The target is a MerR-family transcriptional regulator from Actinomycetes, possibly just one domain of the protein. The surface considered here is a short stretch of helix, loop and helix, where leucine, methionine and valine side chains lie among charged ones. The binder is a 70-residue minibinder with two helices.

Target sequence: MEWTIQELAARAGITSRTLRHYDRFGLLAPSRVGANGYRFYDPAAVARLQRILLMRRLGMGLPAIAEVLADEVNALDGLRAHIAALEEERDRIERQLRSVRHTLEALQAGAKPRMDVMLAGFNRVAGRRVTFAFRAATARNRRISS

Starting binder: SPSSSEQERLEREARKIIAMIKFINGILRILESSESASSDEEIKKDIKKLKKKLKKLYKEFREIVDEILQ

Here is the predicted structure of the unmutated complex.
């Protein structure tokens, strides 16, 4: 069950030129190419295109779509991603412990702890909230929020 | 497949994530273009944190897209 580039383009409401562009960009390749250069797309390729078109409609640019889809996981990449998530959690816990120890030591000595260390320990979302990093960047460069 | 109103909710959430992605990329371009970026350990640390956040946002965005297409 394969569609030609013309059949897929018509069904998706896009041009064959767009599909060739996605191929050149490395975003979506045909499932096979015939001897005379005809491009064919199987159901998996069609599903990938559907995801690309939704991401485009939502306002994501092609380079960012490529980054999102590069994290798409086969079994091994799924295990690698899970390992990376566990390592990140371990690093977050280690930072929290350092921050709590720093805050304890500073309070016992009557000193004011460093803001970046204190925020990392008391705000579990410091890595998800880039508020501290945004402030540092804003002081040097651009504003973070509009 | 989600209902029409649930899809609208998911799309609004996806657009918020896209806005955050674009904002963080803008900051990264500024930080990485600085001559201090290669020599300042706090700037290097901030860049690494932002890249980790960006990867998480890409994952969240992909999950929303997959939910819409379910």
């Amino acid at each position: 069950m394969e569609w030609t580039i013309q059949e897929l383009a018509a069904r998706a409401g896009i041009t064959s030129r767009t599909l060739r562009h996605y191929d050149r960009f490395g975003l979506l390749a045909p499932s096979r190419v015939g001897a005379n250069g005809y491009r064919f797309y199987d159901p998996a390729a069609v599903a990938r295109l559907q995801r690309i078109l939704l991401m485009r409609r939502l306002g994501m640019g092609l380079p960012a779509i490529a980054e999102v889809l590069a994290d798409e996981v086969n079994a091994l990449d799924g295990l690698r991603a899970h390992i990376a998530a566990l390592e990140e959690e371990r690093d977050r816990i280690e930072r929290q412990l350092r921050s709590v120890r720093h805050t304890l030591e500073a309070l016992q000595a009557g000193a004011k702890p460093r803001m970046d260390v204190m925020l990392a320990g008391f705000n579990r979302v410091a890595g998800r909230r880039v508020t501290f990093a945004f402030r540092a960047a804003t002081a040097r460069n651009r504003r973070i929020s509009s | 497949s989600p209902s029409s109103s649930e899809q609208e909710r998911l799309e609004r959430e996806a657009r918020k994530i896209i806005a955050m992605i674009k904002f963080i990329n803008g900051i990264l371009r500024i930080l990485e273009s600085s001559e201090s970026a290669s020599s300042d350990e706090e700037i290097k640390k901030d860049i690494k944190k932002l890249k980790k956040k960006l990867k998480k946002l890409y994952k969240e965005f992909r999950e929303i897209v997959d939910e819409i297409l379910q």

All structures and effects described here are computed, so they are plausible predictions that no measurement has verified. Each trial mutates the parent sequence, meaning the best design so far, and is compared with it. At the outset, the model cannot place the binder on the target with confidence.

## Trial 1: V65→I

Binder V65, in helix 2, has no assignable contacts in the starting design. Per the model, V65→I probably leaves recognition of the target unchanged. Isoleucine adds a little hydrophobic bulk, but the placement stays uncertain and the mutation is not kept.

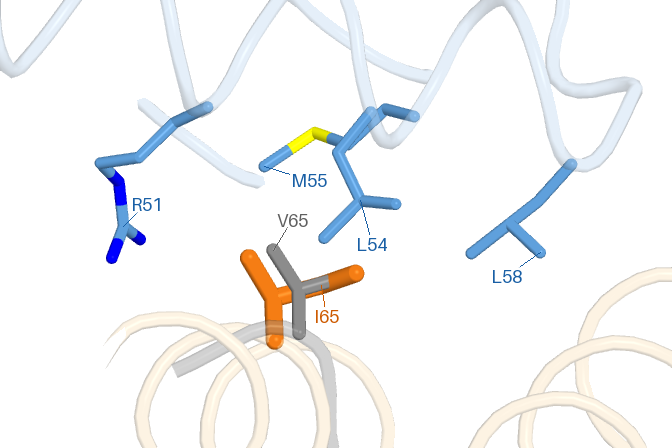
V65→I near target R51, L54, M55 and L58, with the old side chain gray, the new one orange and target residues blue. These views use one predicted model apiece and draw its polar contacts as dashes; the text counts only contacts that most of the models share.

## Trial 2: K53→E

Binder K53 also lies in helix 2, with no known partner. On this prediction, K53→E would make binding no different. Reversing the charge produces no reliable docking, and the parent sequence stands.

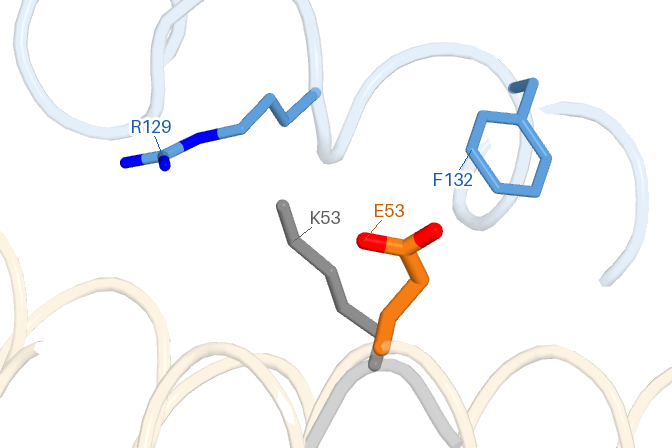
K53→E with target R129 and F132, the old binder laid onto the new pose.

## Trial 3: K56→L

Binder K56, a helical turn further along, likewise has no defined contacts. For K56→L, the model expects binding to hold. The leucine finds no lasting partner on the target, which may be why its hydrophobicity brings nothing. The lysine stays.

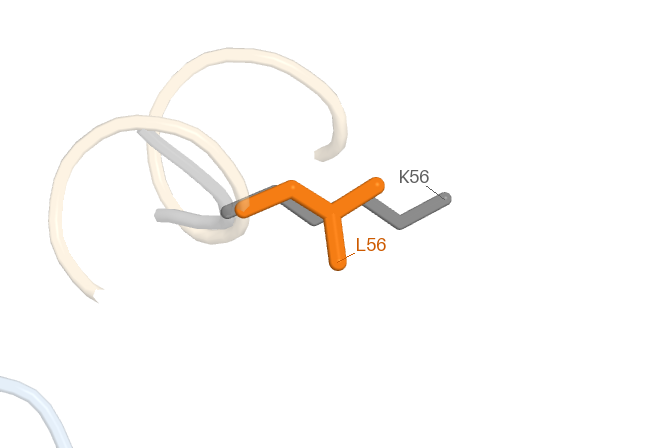
K56→L, with the old binder laid onto the new pose and no target residue close enough to draw.

## Trial 4: K53→L/R62→W/D66→K

These mutations replace charged residues along binder helix 2, none with an established partner. Where K53→L/R62→W/D66→K is made, predicted affinity slips. With neither design reliably placed, no contact explains the decline, and all three mutations are dropped.

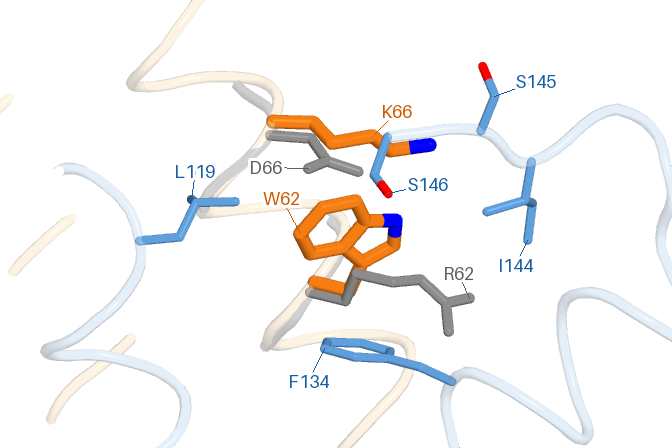
R62→W/D66→K with target L119, F134, I144, S145 and S146, the old binder laid onto the new pose.

## Trial 5: Q7→K

Binder Q7 sits near the start of helix 1, its contacts unknown. Per the model, Q7→K probably has little effect on recognition. The added positive charge does not settle the binder onto a site and is not retained.

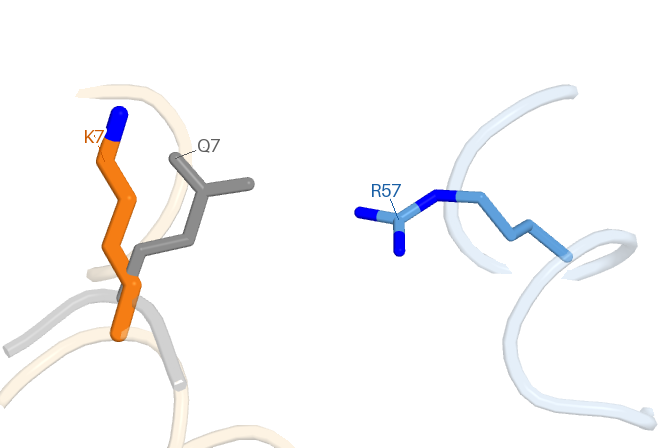
Q7→K near target R57.

## Trial 6: I24→L

Binder I24, further along helix 1, has no dependable contacts either. On this prediction, I24→L would leave binding about the same. The swap only moves a branch in the side chain, and docking remains unresolved. The starting design is still the parent sequence.

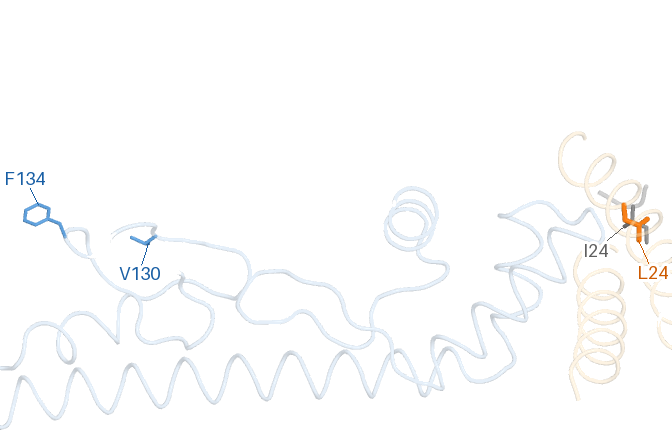
I24→L with target V130 and F134.

## Trial 7: N25→R

The next residue in helix 1, binder N25, is short, neutral and without an identified partner. For N25→R, the model expects binding to rise sharply.

The binder now takes a defined position, with R25 resting against target A64 and forming a salt bridge with target E67. Arginine probably suits this spot because its long stem can cover the small alanine while its charged tip reaches the glutamate. N25→R enters the parent sequence, whose contacts can now be examined.

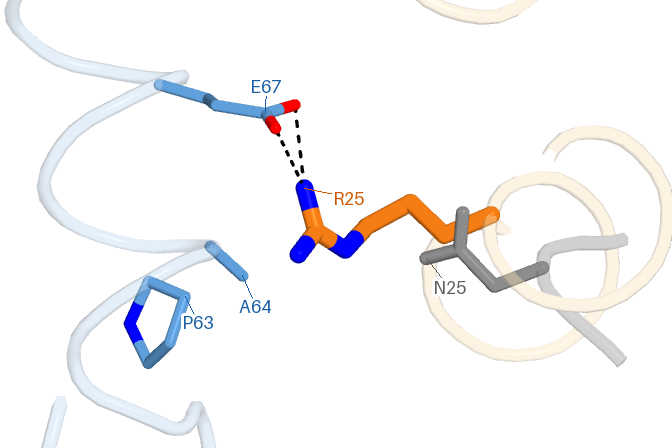
N25→R with target P63, A64 and E67.

## Trial 8: K55→I/Y58→A/E63→S

In binder helix 2, K55 grazes target D71, while Y58 hydrogen-bonds to target E67 and lies against E67, V68 and D71. Binder E63 makes no consistent contact. Where K55→I/Y58→A/E63→S is made, computed affinity drops steeply.

The model can no longer place the binder reliably. Losing the tyrosine ring is a tempting explanation, but this trial cannot separate it from the other mutations. The set is discarded.

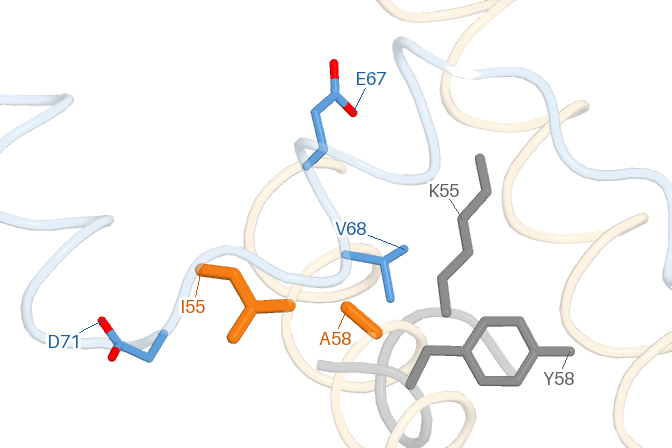
Y58→A/K55→I with target E67, V68 and D71.

## Trial 9: F61→L

Binder F61, in helix 2, nestles among target M55, L58, M60 and V68. Per the model, F61→L probably impairs recognition severely.

The leucine keeps M55, M60 and V68 but no longer reaches target L58. Binder Y58 also leaves target D71, and binder R62 moves away from the like-charged target R51. In this parent sequence, the larger ring may be needed to fill the hydrophobic patch and steady its neighbours, so F61 stays.

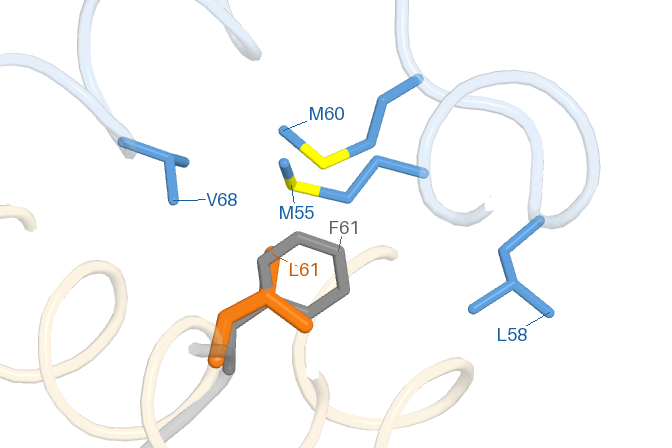
F61→L with target M55, L58, M60 and V68.

## Trial 10: L54→K

Binder L54, in helix 2, has no regular contact with the target. On this prediction, L54→K would make binding no different.

The lysine forms a salt bridge with target E67, and binder I18 picks up target G59. Exposed salt bridges often yield little because both charges must give up water, and E67 already pairs with binder R25. The mutation is not adopted here.

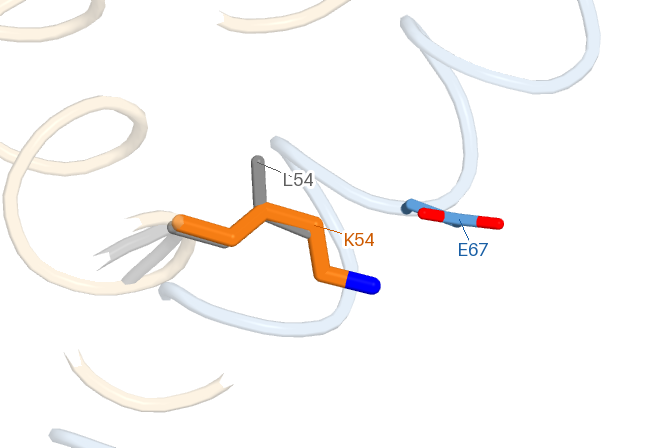
L54→K with target E67.

## Trial 11: I18→T/K55→A/V65→I

Binder I18, in helix 1, leans on target L58 and M60. In helix 2, K55 brushes target D71, and V65 sits against target L54 and M55. For I18→T/K55→A/V65→I, the model expects binding to fall a long way.

The binder shifts. T18 hydrogen-bonds to the backbone of target L58 and touches G59 and M60, A55 has no stable contact, and I65 keeps the valine's partners. Binder R25 gains target P63, but binder Y58 and R62 lose their packing on target D71 and V68, respectively. A polar threonine on a hydrophobic patch may be costly, though the extra bulk at 65 or the lost lysine could also contribute. None is kept.

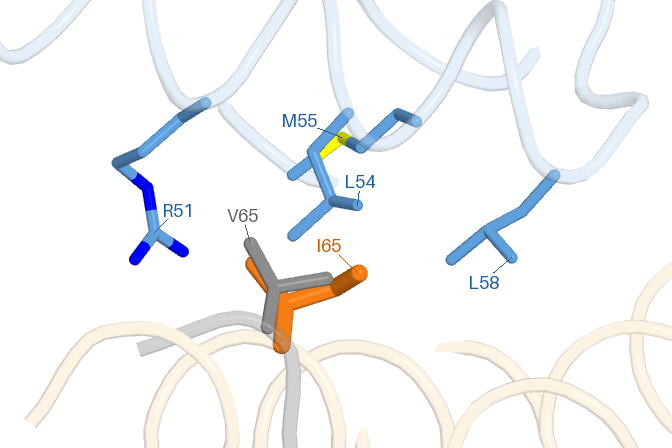
V65→I with target R51, L54, M55 and L58.

## Trial 12: R15→Q/R25→H/L69→N

Binder R15, in helix 1, skims target R57 and L58, and R25 engages target A64 and E67. Near the end of helix 2, L69 covers target R51 and L54. Where R15→Q/R25→H/L69→N is made, modelled affinity plunges.

The binder docks differently, and none of the new residues holds on to the target. Histidine is shorter than arginine and mostly uncharged, so losing the E67 bridge is a plausible cause, consistent with trial 7. The polar replacement for L69 is also suspect. The parent sequence is unchanged.

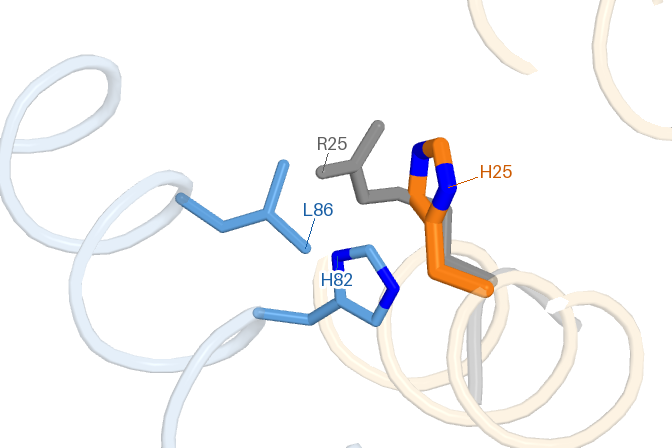
R25→H with target H82 and L86, the old binder laid onto the new pose.

## Trial 13: K55→I

Binder K55, with its glancing contact on target D71, is now mutated alone. Per the model, K55→I probably leaves recognition intact. Isoleucine touches D71 just as lightly, suggesting that the charge matters little in this parent sequence and that this mutation alone does not explain trial 8. K55 is retained.

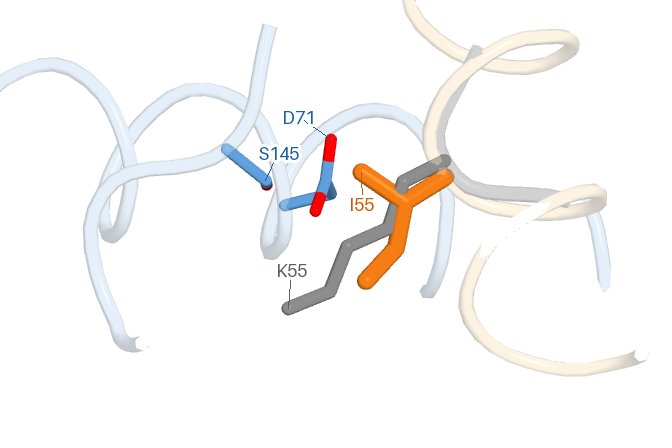
K55→I with target D71 and S145.

## Trial 14: V65→L/D66→A/I68→V

Toward the end of binder helix 2, V65 contacts target L54 and M55, and I68 contacts target L54. Binder D66 forms a salt bridge with target R51, though it lies near the like-charged target E72. On this prediction, V65→L/D66→A/I68→V would make binding much weaker.

No dependable placement survives. Reshaping the hydrophobic contacts while removing the salt bridge may loosen this whole end of the interface, but no single mutation can be blamed. All are dropped.

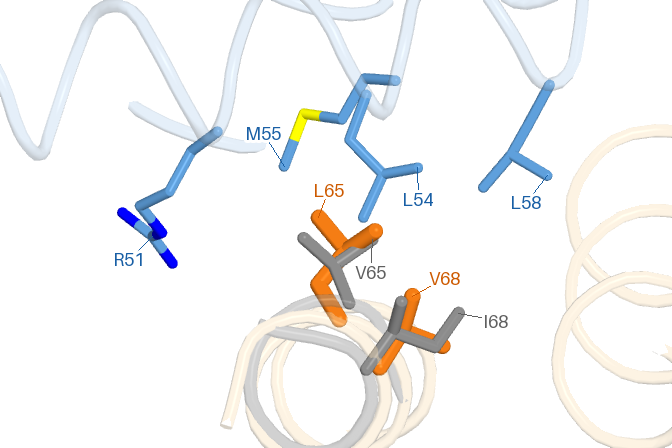
V65→L/I68→V with target R51, L54, M55 and L58, the variant laid onto the earlier design's pose.

## Trial 15: V65→T

Binder V65, against target L54 and M55, is exchanged for a residue of nearly the same shape. For V65→T, the model expects binding to fall sharply.

Threonine keeps target L54 but loses M55. Binder I21 also leaves target M60, and binder Y58 and R62 lose their packing and salt bridge, respectively, with target D71. Since the mutation essentially replaces a methyl with a hydroxyl, the likely problem is a polar group in nonpolar surroundings. Valine stays.

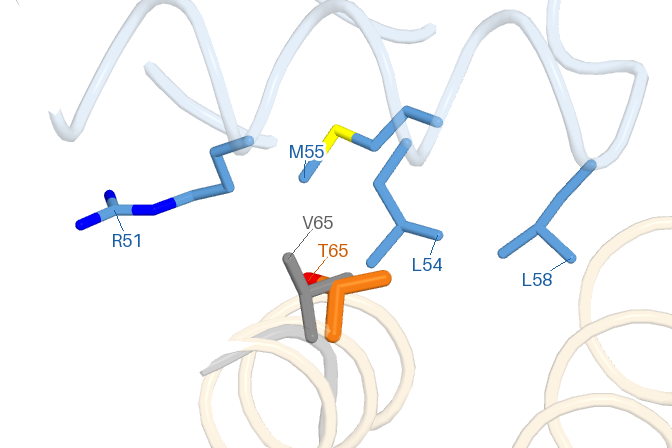
V65→T with target R51, L54, M55 and L58.

## Trial 16: R62→L

Binder R62, in helix 2, hydrogen-bonds to the backbone of target V68, lies along V68 and E72, and forms a salt bridge with D71. It also sits near the positive target R51. Where R62→L is made, predicted affinity slips.

Leucine keeps only the packing on V68, the binder shifts, and binder Y58 leaves target D71. The arginine's polar contacts apparently outweigh any repulsion from R51, and it remains in place.

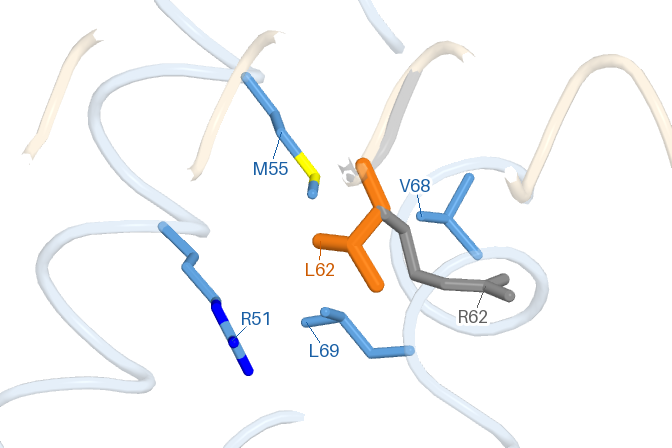
R62→L with target R51, M55, V68 and L69, the old binder laid onto the new pose.

## Trial 17: I27→K/L54→K/F61→L

Binder I27, in helix 1, and L54, in helix 2, make no sustained target contact, while F61 touches target M55, L58, M60 and V68. Per the model, I27→K/L54→K/F61→L probably enhances recognition.

K27 stays off the target, K54 pairs with target E67, and L61 touches only target M60. Binder K55 now packs against target D71 and forms a salt bridge with it, while binder V65 loses target M55.

Alone, F61→L is strongly unfavorable in the model and L54→K is neutral, so the effects seem to depend on context. The smaller leucine may be acceptable once the lysines engage the acidic edge. I27→K is never tested alone, and the contacts do not reveal its role. All three join the parent sequence.

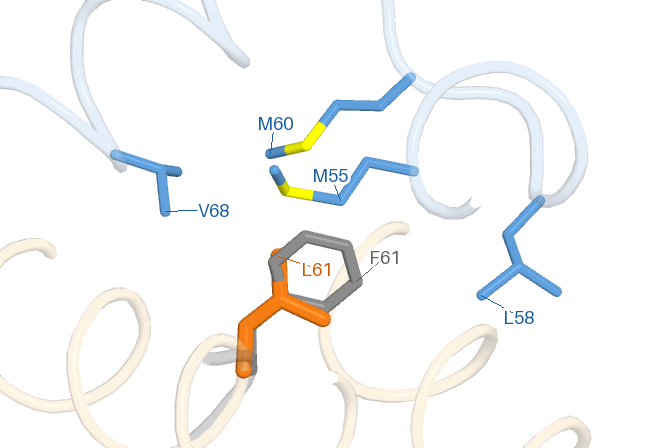
F61→L with target M55, L58, M60 and V68.

## Trial 18: Y58→A

In the new parent sequence, binder Y58 still hydrogen-bonds to target E67 and lies against E67, V68 and D71. On this prediction, Y58→A would make binding about the same.

Alanine retains only V68. Binder L61 and V65 regain target V68 and M55, respectively, while binder K55 loses target D71 and binder K22 loses its hydrogen bond to the backbone of target G59. Recovered hydrophobic packing may offset these losses. The tyrosine thus seems dispensable here, which cautions against blaming it alone for trial 8. The mutation is not carried forward.

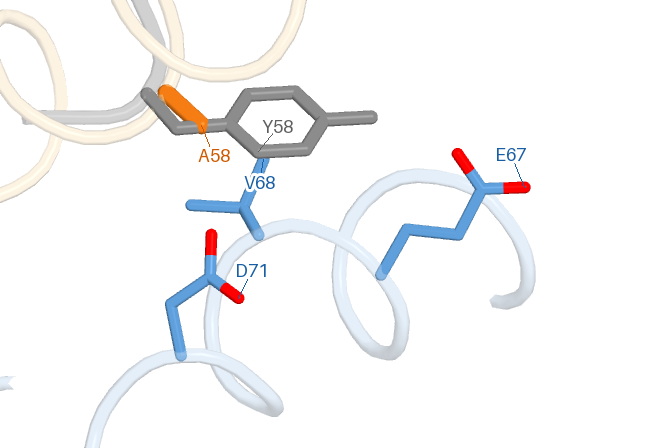
Y58→A with target E67, V68 and D71.

## The resulting design

The best design comes from trial 17 and carries N25→R/I27→K/L54→K/F61→L. The model places it confidently and predicts far stronger binding than for the starting design.

Final binder: SPSSSEQERLEREARKIIAMIKFIRGKLRILESSESASSDEEIKKDIKKLKKKKKKLYKELREIVDEILQ

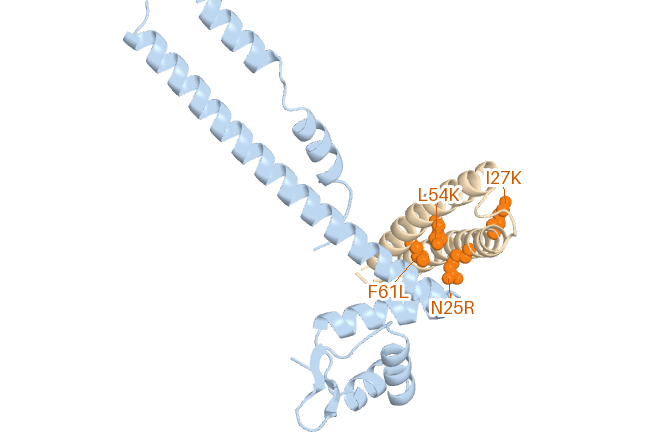
The whole final complex, with the target pale blue, the binder pale orange and side chains that differ from the start as orange spheres.

## What this target wants

The predictions favor positive side chains along the target's acidic edge. The clearest case is arginine at binder position 25, reaching target A64 and E67, followed by arginine at 62, engaging target V68 and D71. Lysines at 54 and 55 add salt bridges, though neither shows a benefit individually, and Y58 appears replaceable in the final design.

Beside that edge, the model favors nonpolar cover: binder I18, I21 and L61 on target M60, and V65, I68 and L69 on target L54. Position 65 has the most direct support, with valine much preferred to threonine. At 61, phenylalanine is favored over leucine unless the accompanying mutations of trial 17 are present. Binder E11 and D66 complement target R57 and R51, although neither is tested alone.

The predictions argue against putting polar groups on the hydrophobic patch, replacing the arginines at 25 and 62 with shorter neutral residues, and assuming that a mutation behaves the same way in every sequence context.